Nanobody design against a DUF2442 domain-containing protein

The target is a DUF2442 domain-containing protein from the Telluria group, or possibly one domain of it. Its site combines polar and acidic strand residues with hydrophobic side chains from a nearby loop and helix.

Target sequence: MSGKNGFPPSLGVEVVEIDESGLRLDLGTESLWLSYADFPWFAGQPAELVRAVERSAPEHLYWPALDIDLSLASIRDPSAFPLIAAHP

Starting nanobody sequence: QVQLVESGGGSVQAGGSLRLSCAASGNIYDFVALGWFRQGPGKEREGVASIRLLRDKTYYTDSVKGRFTISQDNAKNTIYLQMNSLKPEDTAMYFCAGRYAFFPPGLDPSKYAYWGRGTQVTVSS

In silico complex, binder last:
């Protein structure tokens, strides 16, 4: 008899494509493209480090080997959730 | 839309302490990191301390190490800056700021996308 499920299901993440222009994430419920134009710190990194991604929270991703945190909002809508401020 | 509101500023004698608060009006976890920045009269804005929210990892500029402590209270949607052993050189407008991606460095103001209005700290000798 299994115990009760006291935790919500974990949402997964997987890097399913890496090419010269960016990488693709599969979140199970959606697929997201990260261009190197918008996310330049992934360009030129070894594929094994880029593939080592965690879903550290429902709306956050973490790359332990690169020490990068990223909000899913910034991937879905980079213009609405800018990664850098225009200088005030 | 998340807003960041600083409080706890004021006037204090050298050697004194203040605790700054930054409360988020929305979900603080829209950001991956928050930081405290300051700007003195006629100076550029500089990083003071920052914290990565899920990693609970902190960064300090050298001039405040051992005197200032950044922390978070997840239940209150708030971060703090405990400022001890204050010096006249610490006089500045202090700003809370947030970022949606973290990669080094942790105290570069140009990496923070959203900013509060600031709270004034004045340290008299």
């Amino acid at each position: 008899m299994s115990g009760k499920n006291g935790f919500p299901p974990s949402l997964g993440v997987e890097v399913v494509e890496i090419d010269e222009s960016g990488l693709r994430l599969d979140l199970g419920t959606e697929s997201l493209w990260l261009s190197y134009a918008d996310f330049p710190w992934f360009a030129g990194q070894p594929a094994e480090l880029v593939r080592a991604v965690e879903r550290s929270a429902p709306e956050h991703l973490y790359w332990p080997a690169l020490d990068i945190d990223l909000s899913l909002a910034s991937i879905r809508d980079p213009s609405a959730f800018p990664l850098i401020a225009a200088h005030p | 839309q998340v807003q960041l509101v600083e409080s706890g500023g004021g006037s204090v004698q050298a050697g004194g302490s203040l605790r700054l608060s930054c409360a988020a009006s929305g979900n603080i976890y829209d950001f991956v990191a928050l930081g405290w920045f300051r700007q003195g009269p006629g100076k550029e804005r500089e990083g003071v301390a920052s914290i990565r929210l899920l990693r609970d990892k902190t960064y300090y500029t050298d001039s405040v190490k051992g005197r200032f402590t950044i922390s978070q209270d997840n239940a209150k949607n708030t971060i703090y800056l405990q400022m001890n052993s204050l010096k006249p050189e610490d006089t500045a407008m202090y700003f809370c700021a947030g970022r949606y991606a973290f990669f080094p460095p942790g105290l570069d103001p140009s990496k923070y996308a959203y900013w509060g209005r600031g709270t004034q700290v004045t340290v008299s000798s």

Numbering runs sequentially along each chain, with no antibody scheme. Structures and outcomes are all computed, not measured, with each edit's effect inferred from how a model rates the interface.

Initially, the binder's CDR1 lies by target H60, CDR2 faces target D67 and D69, and CDR3 runs along target D69 and S71, also reaching W41, F81 and P82. Every edit is to the binder, and each step is compared with the working design, the best so far.

Step 1 is Y100R+A113S in CDR3. Y100 shares a backbone hydrogen bond with target S71 and rests on F81 and P82, while A113 touches target P82. The pair scores far below the working design and is dropped. S113 hydrogen-bonds to the target P82 backbone, and R100 keeps S71 and F81 but leaves P82. Polar side chains may suit this hydrophobic patch poorly.

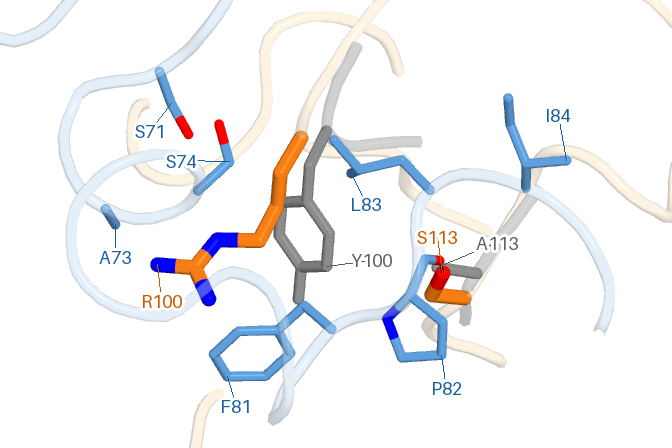
Y100R+A113S near target S71, F81 and P82, with old side chains gray, new ones orange and target residues blue. Throughout, dashed lines are the polar contacts of just the one model drawn; the text goes by what most predictions agree on, which may be fewer bonds.

Step 2 tries Y29S in CDR1, where the tyrosine's backbone hydrogen-bonds to target H60. The variant is predicted to bind more weakly, so tyrosine stays. Serine only grazes H60, and CDR2 loses its contacts with target S56. A large side chain may help position the backbone here.

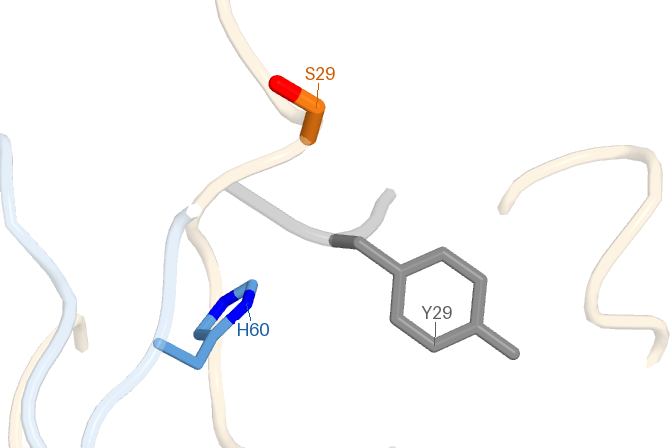
Y29S beside target H60.

Step 3 combines K57G+Y100L. K57, in CDR2, has no lasting target contact, while Y100 lies against target S71, F81 and P82. This underperforms in silico and is set aside. Leucine keeps the backbone bond and meets target S74 and F81, but misses P82. Hydrophobicity alone may not replace the ring, though glycine could also loosen CDR2, which slips off target S56.

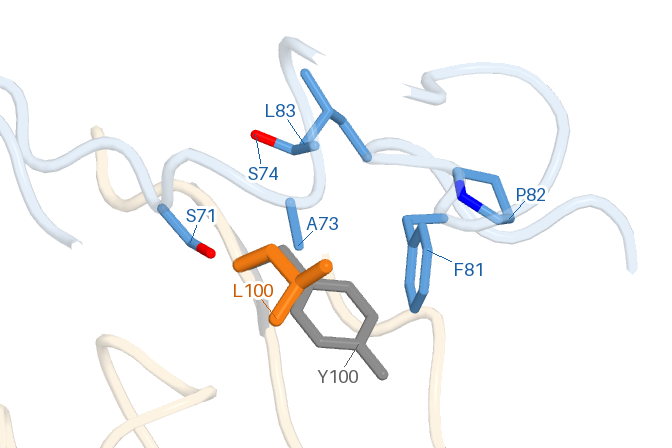
Y100L with target S71, S74, F81 and P82.

Step 4, Y29F, removes the hydroxyl from the residue whose backbone bonds to target H60. It scores level with the working design, which stays unchanged. The bond survives, and comparison with serine suggests that the ring matters while the hydroxyl is dispensable.

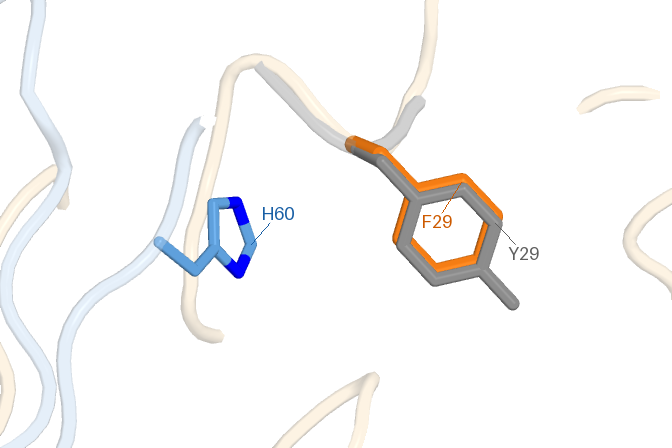
Y29F next to target H60.

Step 5 is F31W+Y100E. F31, in CDR1, only brushes target H60, and Y100 sits on target F81 and P82. The combination is computed to be strongly unfavorable and is discarded. Tryptophan adds no real contact, and glutamate keeps target S71 and F81 but loses P82. A charge against this nonpolar surface is a plausible cost.

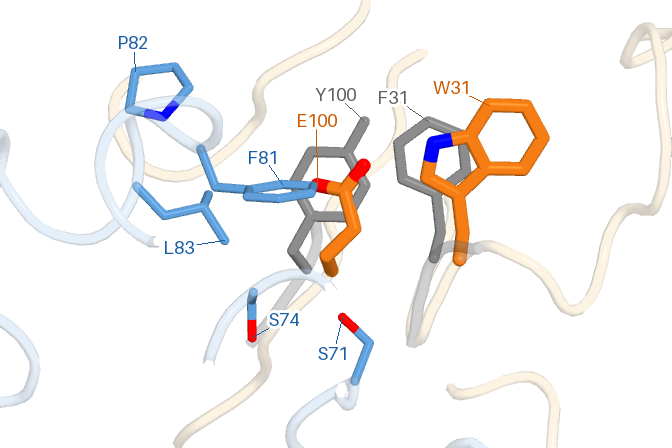
F31W+Y100E near target S71, F81 and P82.

Step 6 enlarges both positions with V32L+Y100W. V32, in CDR1, nestles among target H60, D69, L70 and S71, and Y100 bonds to the target S71 backbone. The edits are predicted to impair binding, and neither is kept. Leucine retains only target D69 and L70, while tryptophan covers F81 and P82 but loses the backbone bond. The extra bulk probably pushes the loops away from the strand.

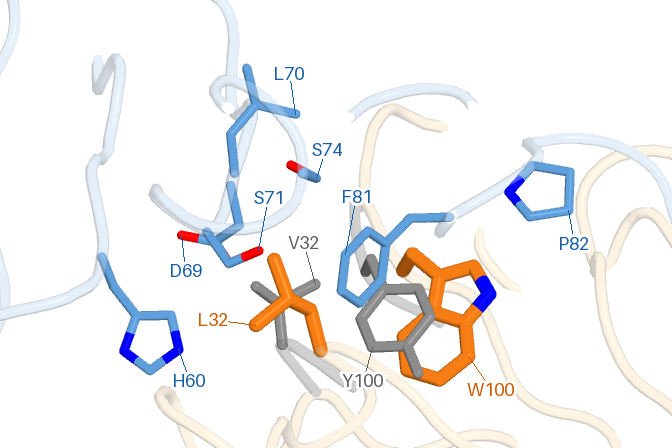
V32L+Y100W among target H60, D69, L70, S71, F81 and P82.

Step 7 makes L54I+K57R in CDR2. L54 touches target S56, A57 and H60, whereas K57 has no steady partner. This variant outperforms the working design in silico and replaces it. Isoleucine keeps target A57 and H60, arginine finds no stable contact in this model, and binder Y29 now reaches target E59. The contacts do not clearly explain the gain, and neither edit can be credited alone.

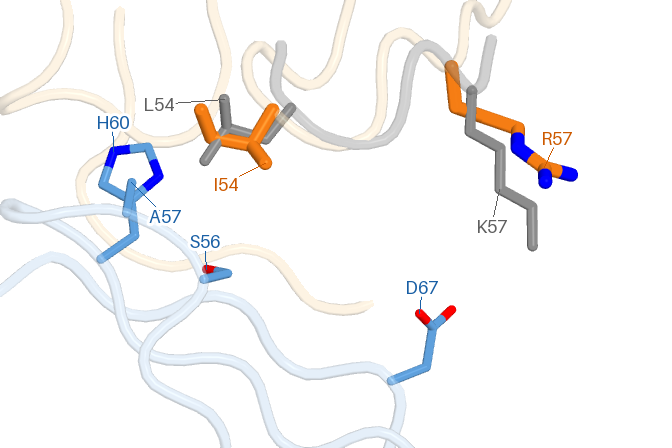
L54I+K57R with target S56, A57, H60 and D67.

Step 8 tests Y100P+A113V. Y100 now lies against target S71, F81 and P82, and A113 against target P82 and I84. The result scores below the working design and is not retained. Both new residues touch target F81 but leave P82, and binder I54 loses target A57 and H60. The altered CDR3 shape may disturb how the other loops sit.

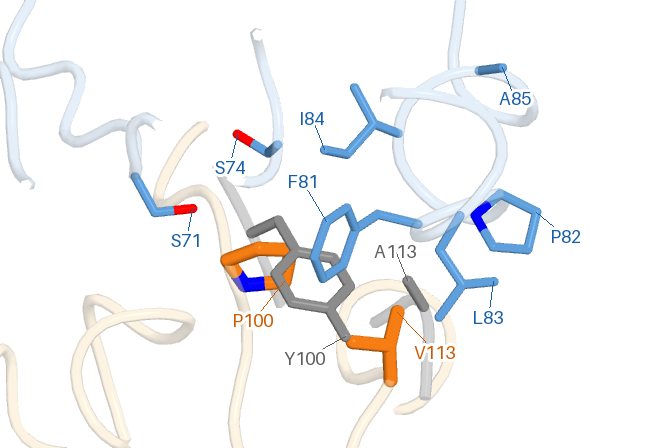
Y100P+A113V near target S71, S74, F81, P82 and I84.

Step 9 is D30E in CDR1, where the aspartate's backbone hydrogen-bonds to target S71. The edit is predicted to improve binding and joins the working design. Glutamate keeps that bond and also reaches target F81, while binder Y29 settles against target H60. The extra methylene probably supplies useful reach at the same charge.

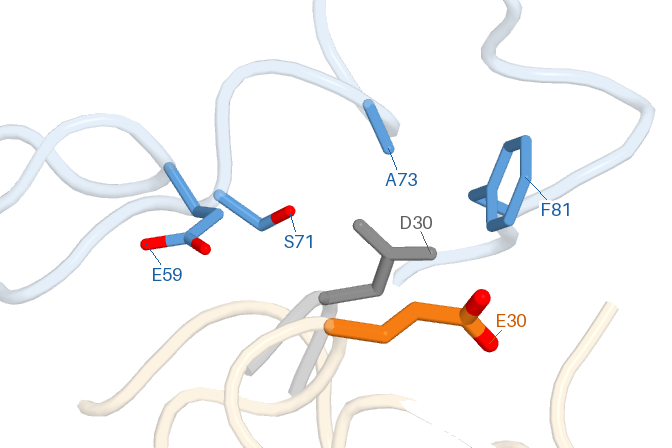
D30E with target E59, S71, A73 and F81.

Step 10 pairs Y29H+R57S. Y29 rests on target E59 and H60, and R57 by now forms a salt bridge with target D67. Binding is predicted to be weaker, so both edits are dropped. Histidine keeps target E59 and the backbone bond but no longer lies against H60, and serine loses the salt bridge. Either the smaller, more polar ring or the missing charge could be responsible.

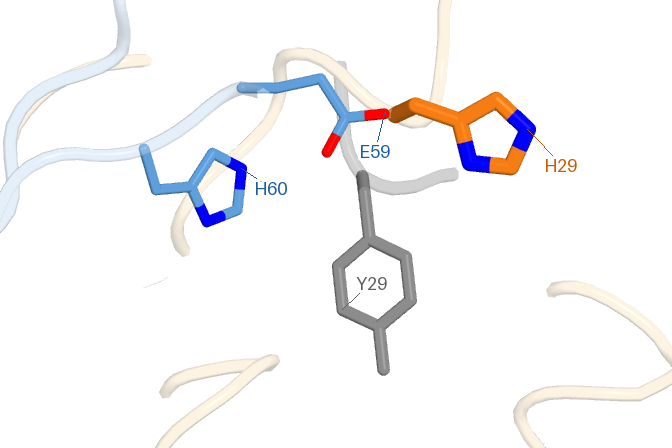
Y29H beside target E59 and H60.

Step 11, A113K, replaces a small side chain touching target P82. It is computed to be unfavorable, and alanine remains. Lysine spreads over target A80, F81 and P82, but the pose shifts and CDR1 loses some of its contacts with target E59 and H60. Accommodating the long side chain seems to cost more than it gains.

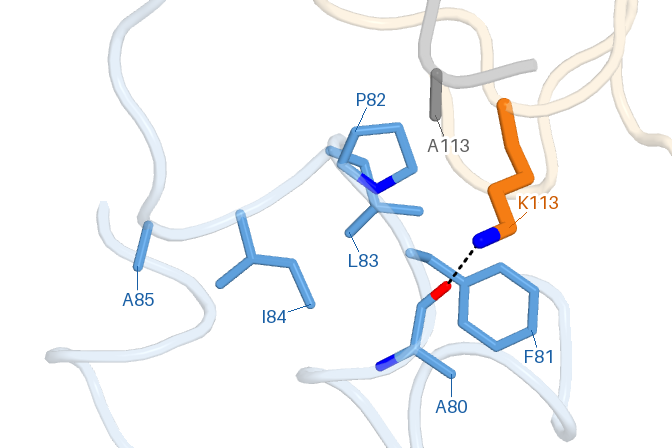
A113K against target A80, F81 and P82.

Step 12 introduces F102T+Y112M in CDR3. F102 lies against target D69 and shares a backbone bond with it, while Y112 hardly meets target A85. The variant is predicted to bind more tightly and becomes the working design. Threonine adds hydrogen bonds to both the backbone and side chain of target D69. M112 takes over from binder S110 in backbone bonding to target A85, and binder F103 gains target I68. A hydroxyl plausibly suits the aspartate better than a phenyl ring, though methionine may contribute too.

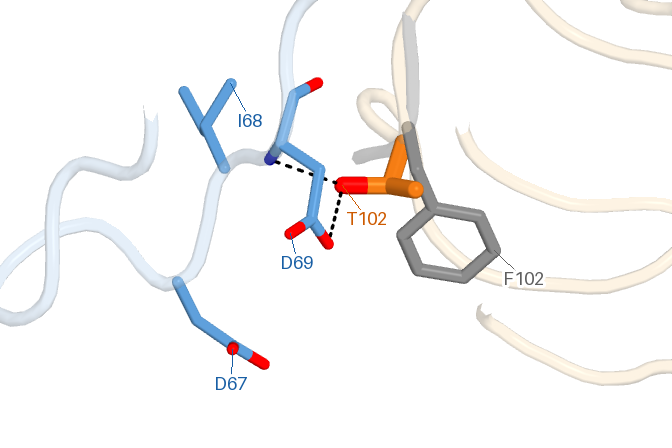
F102T with target D67, I68 and D69.

Step 13 is Y29L+V32W. Y29 contacts target E59 and H60, and V32 fits among target H60, D69, L70 and S71. The pair underperforms badly in silico and is discarded. The model cannot place this variant reliably, so its contacts are unknown. Tryptophan may overfill the valine's space, and losing the ring at binder position 29 could add to the damage.

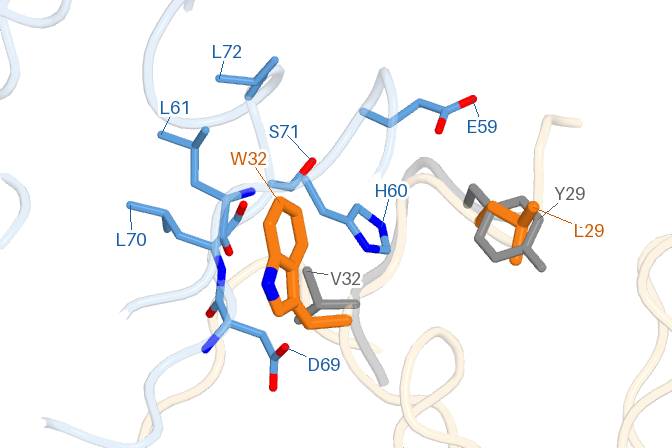
Y29L+V32W laid onto the earlier design's pose, near target E59, H60, D69, L70 and S71.

Step 14 tries E30G+T102V. E30 contacts target S71 and F81, and T102 hydrogen-bonds to target D69. This is predicted to impair binding severely, and neither edit stays. Glycine loses target F81, and CDR1 gives up contacts with E59 and H60. Valine, despite its threonine-like shape, keeps the backbone bond but loses the hydroxyl's bonds. Both losses probably count.

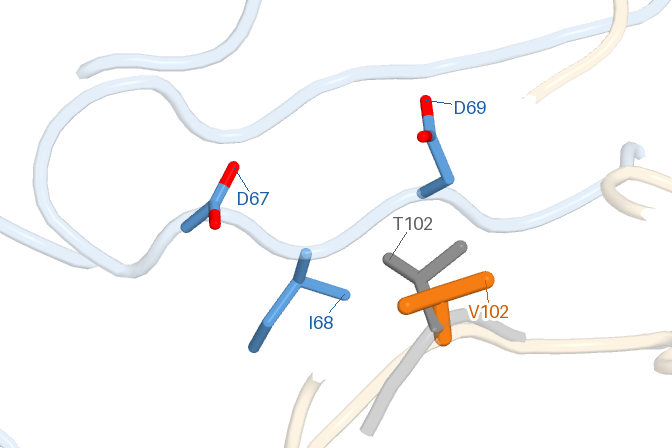
T102V with target D67, I68 and D69.

Step 15 combines Y100R+T102D. Y100 lies on target S71 and F81, with T102 bonded to target D69. The variant scores well below the working design, by a large margin, and is dropped. The pose shifts, arginine leaves target F81 for A73, S74 and D77, and aspartate keeps only the backbone bond. Repulsion from target D69 is likely, and that residue also loses its salt bridge to binder R52.

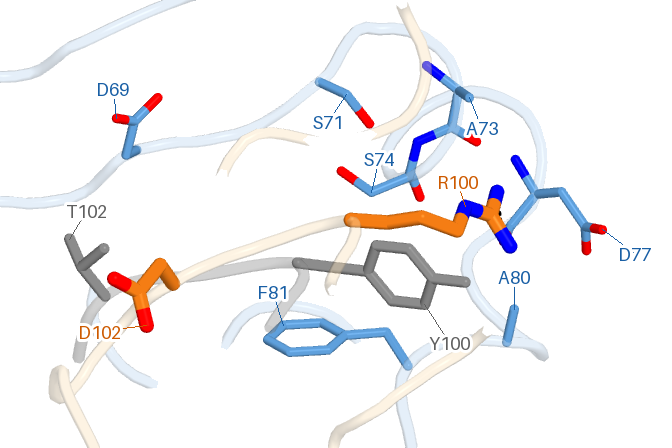
Y100R+T102D near target D69, S71, A73, S74, D77 and F81.

Step 16 is A113L, at an alanine that now touches target L83. Predicted binding is much weaker, so the edit is not kept. Leucine meets target F81 and P82 instead. As with lysine, size is the likely problem, even though this side chain is hydrophobic.

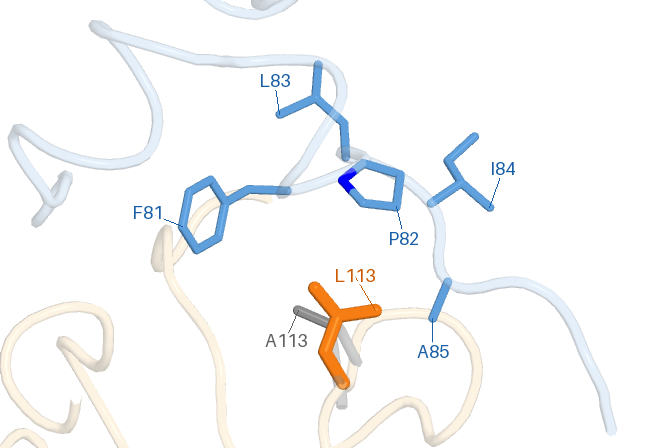
A113L beside target F81, P82 and L83.

The best design overall comes from step 12 and carries D30E+L54I+K57R+F102T+Y112M. It scores far above the starting nanobody, and its interface is modelled with confidence.

Final sequence: QVQLVESGGGSVQAGGSLRLSCAASGNIYEFVALGWFRQGPGKEREGVASIRLIRDRTYYTDSVKGRFTISQDNAKNTIYLQMNSLKPEDTAMYFCAGRYATFPPGLDPSKMAYWGRGTQVTVSS

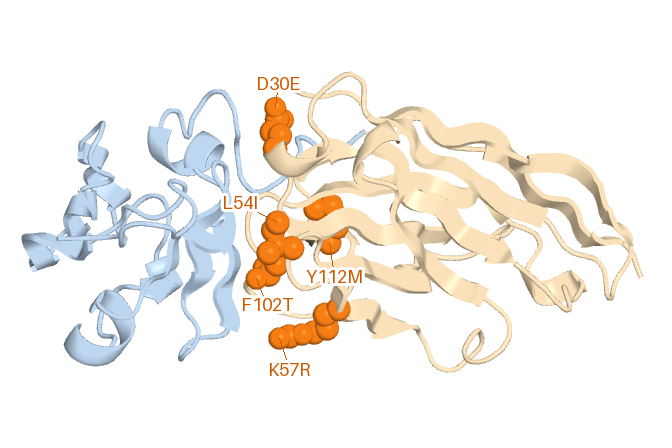
The whole final complex, with the target pale blue, the binder pale orange and side chains that differ from the start as orange spheres.

Against this target, the predictions favor a binder that pairs its CDR3 backbone with target D69 and S71 and meets the acidic D67 and D69 with arginines, here binder R52, R55 and R57. They favor a small hydroxyl-bearing residue at binder position 102, although threonine was never tested alone. Near target E59 and H60, they favor tyrosine or phenylalanine at binder position 29, with compact V32 and hydrophobic I54 nearby. Target F81 is best served by binder Y100 and the reach of E30, while binder A101 and F103 cover target W41 and M112 bonds to the target A85 backbone.

The clearest things to avoid are serine at binder position 29 and bulk at 113, since those edits were tested singly. Paired edits also argue against enlarging V32, replacing Y100, especially with a charged residue, and placing an acid opposite target D69.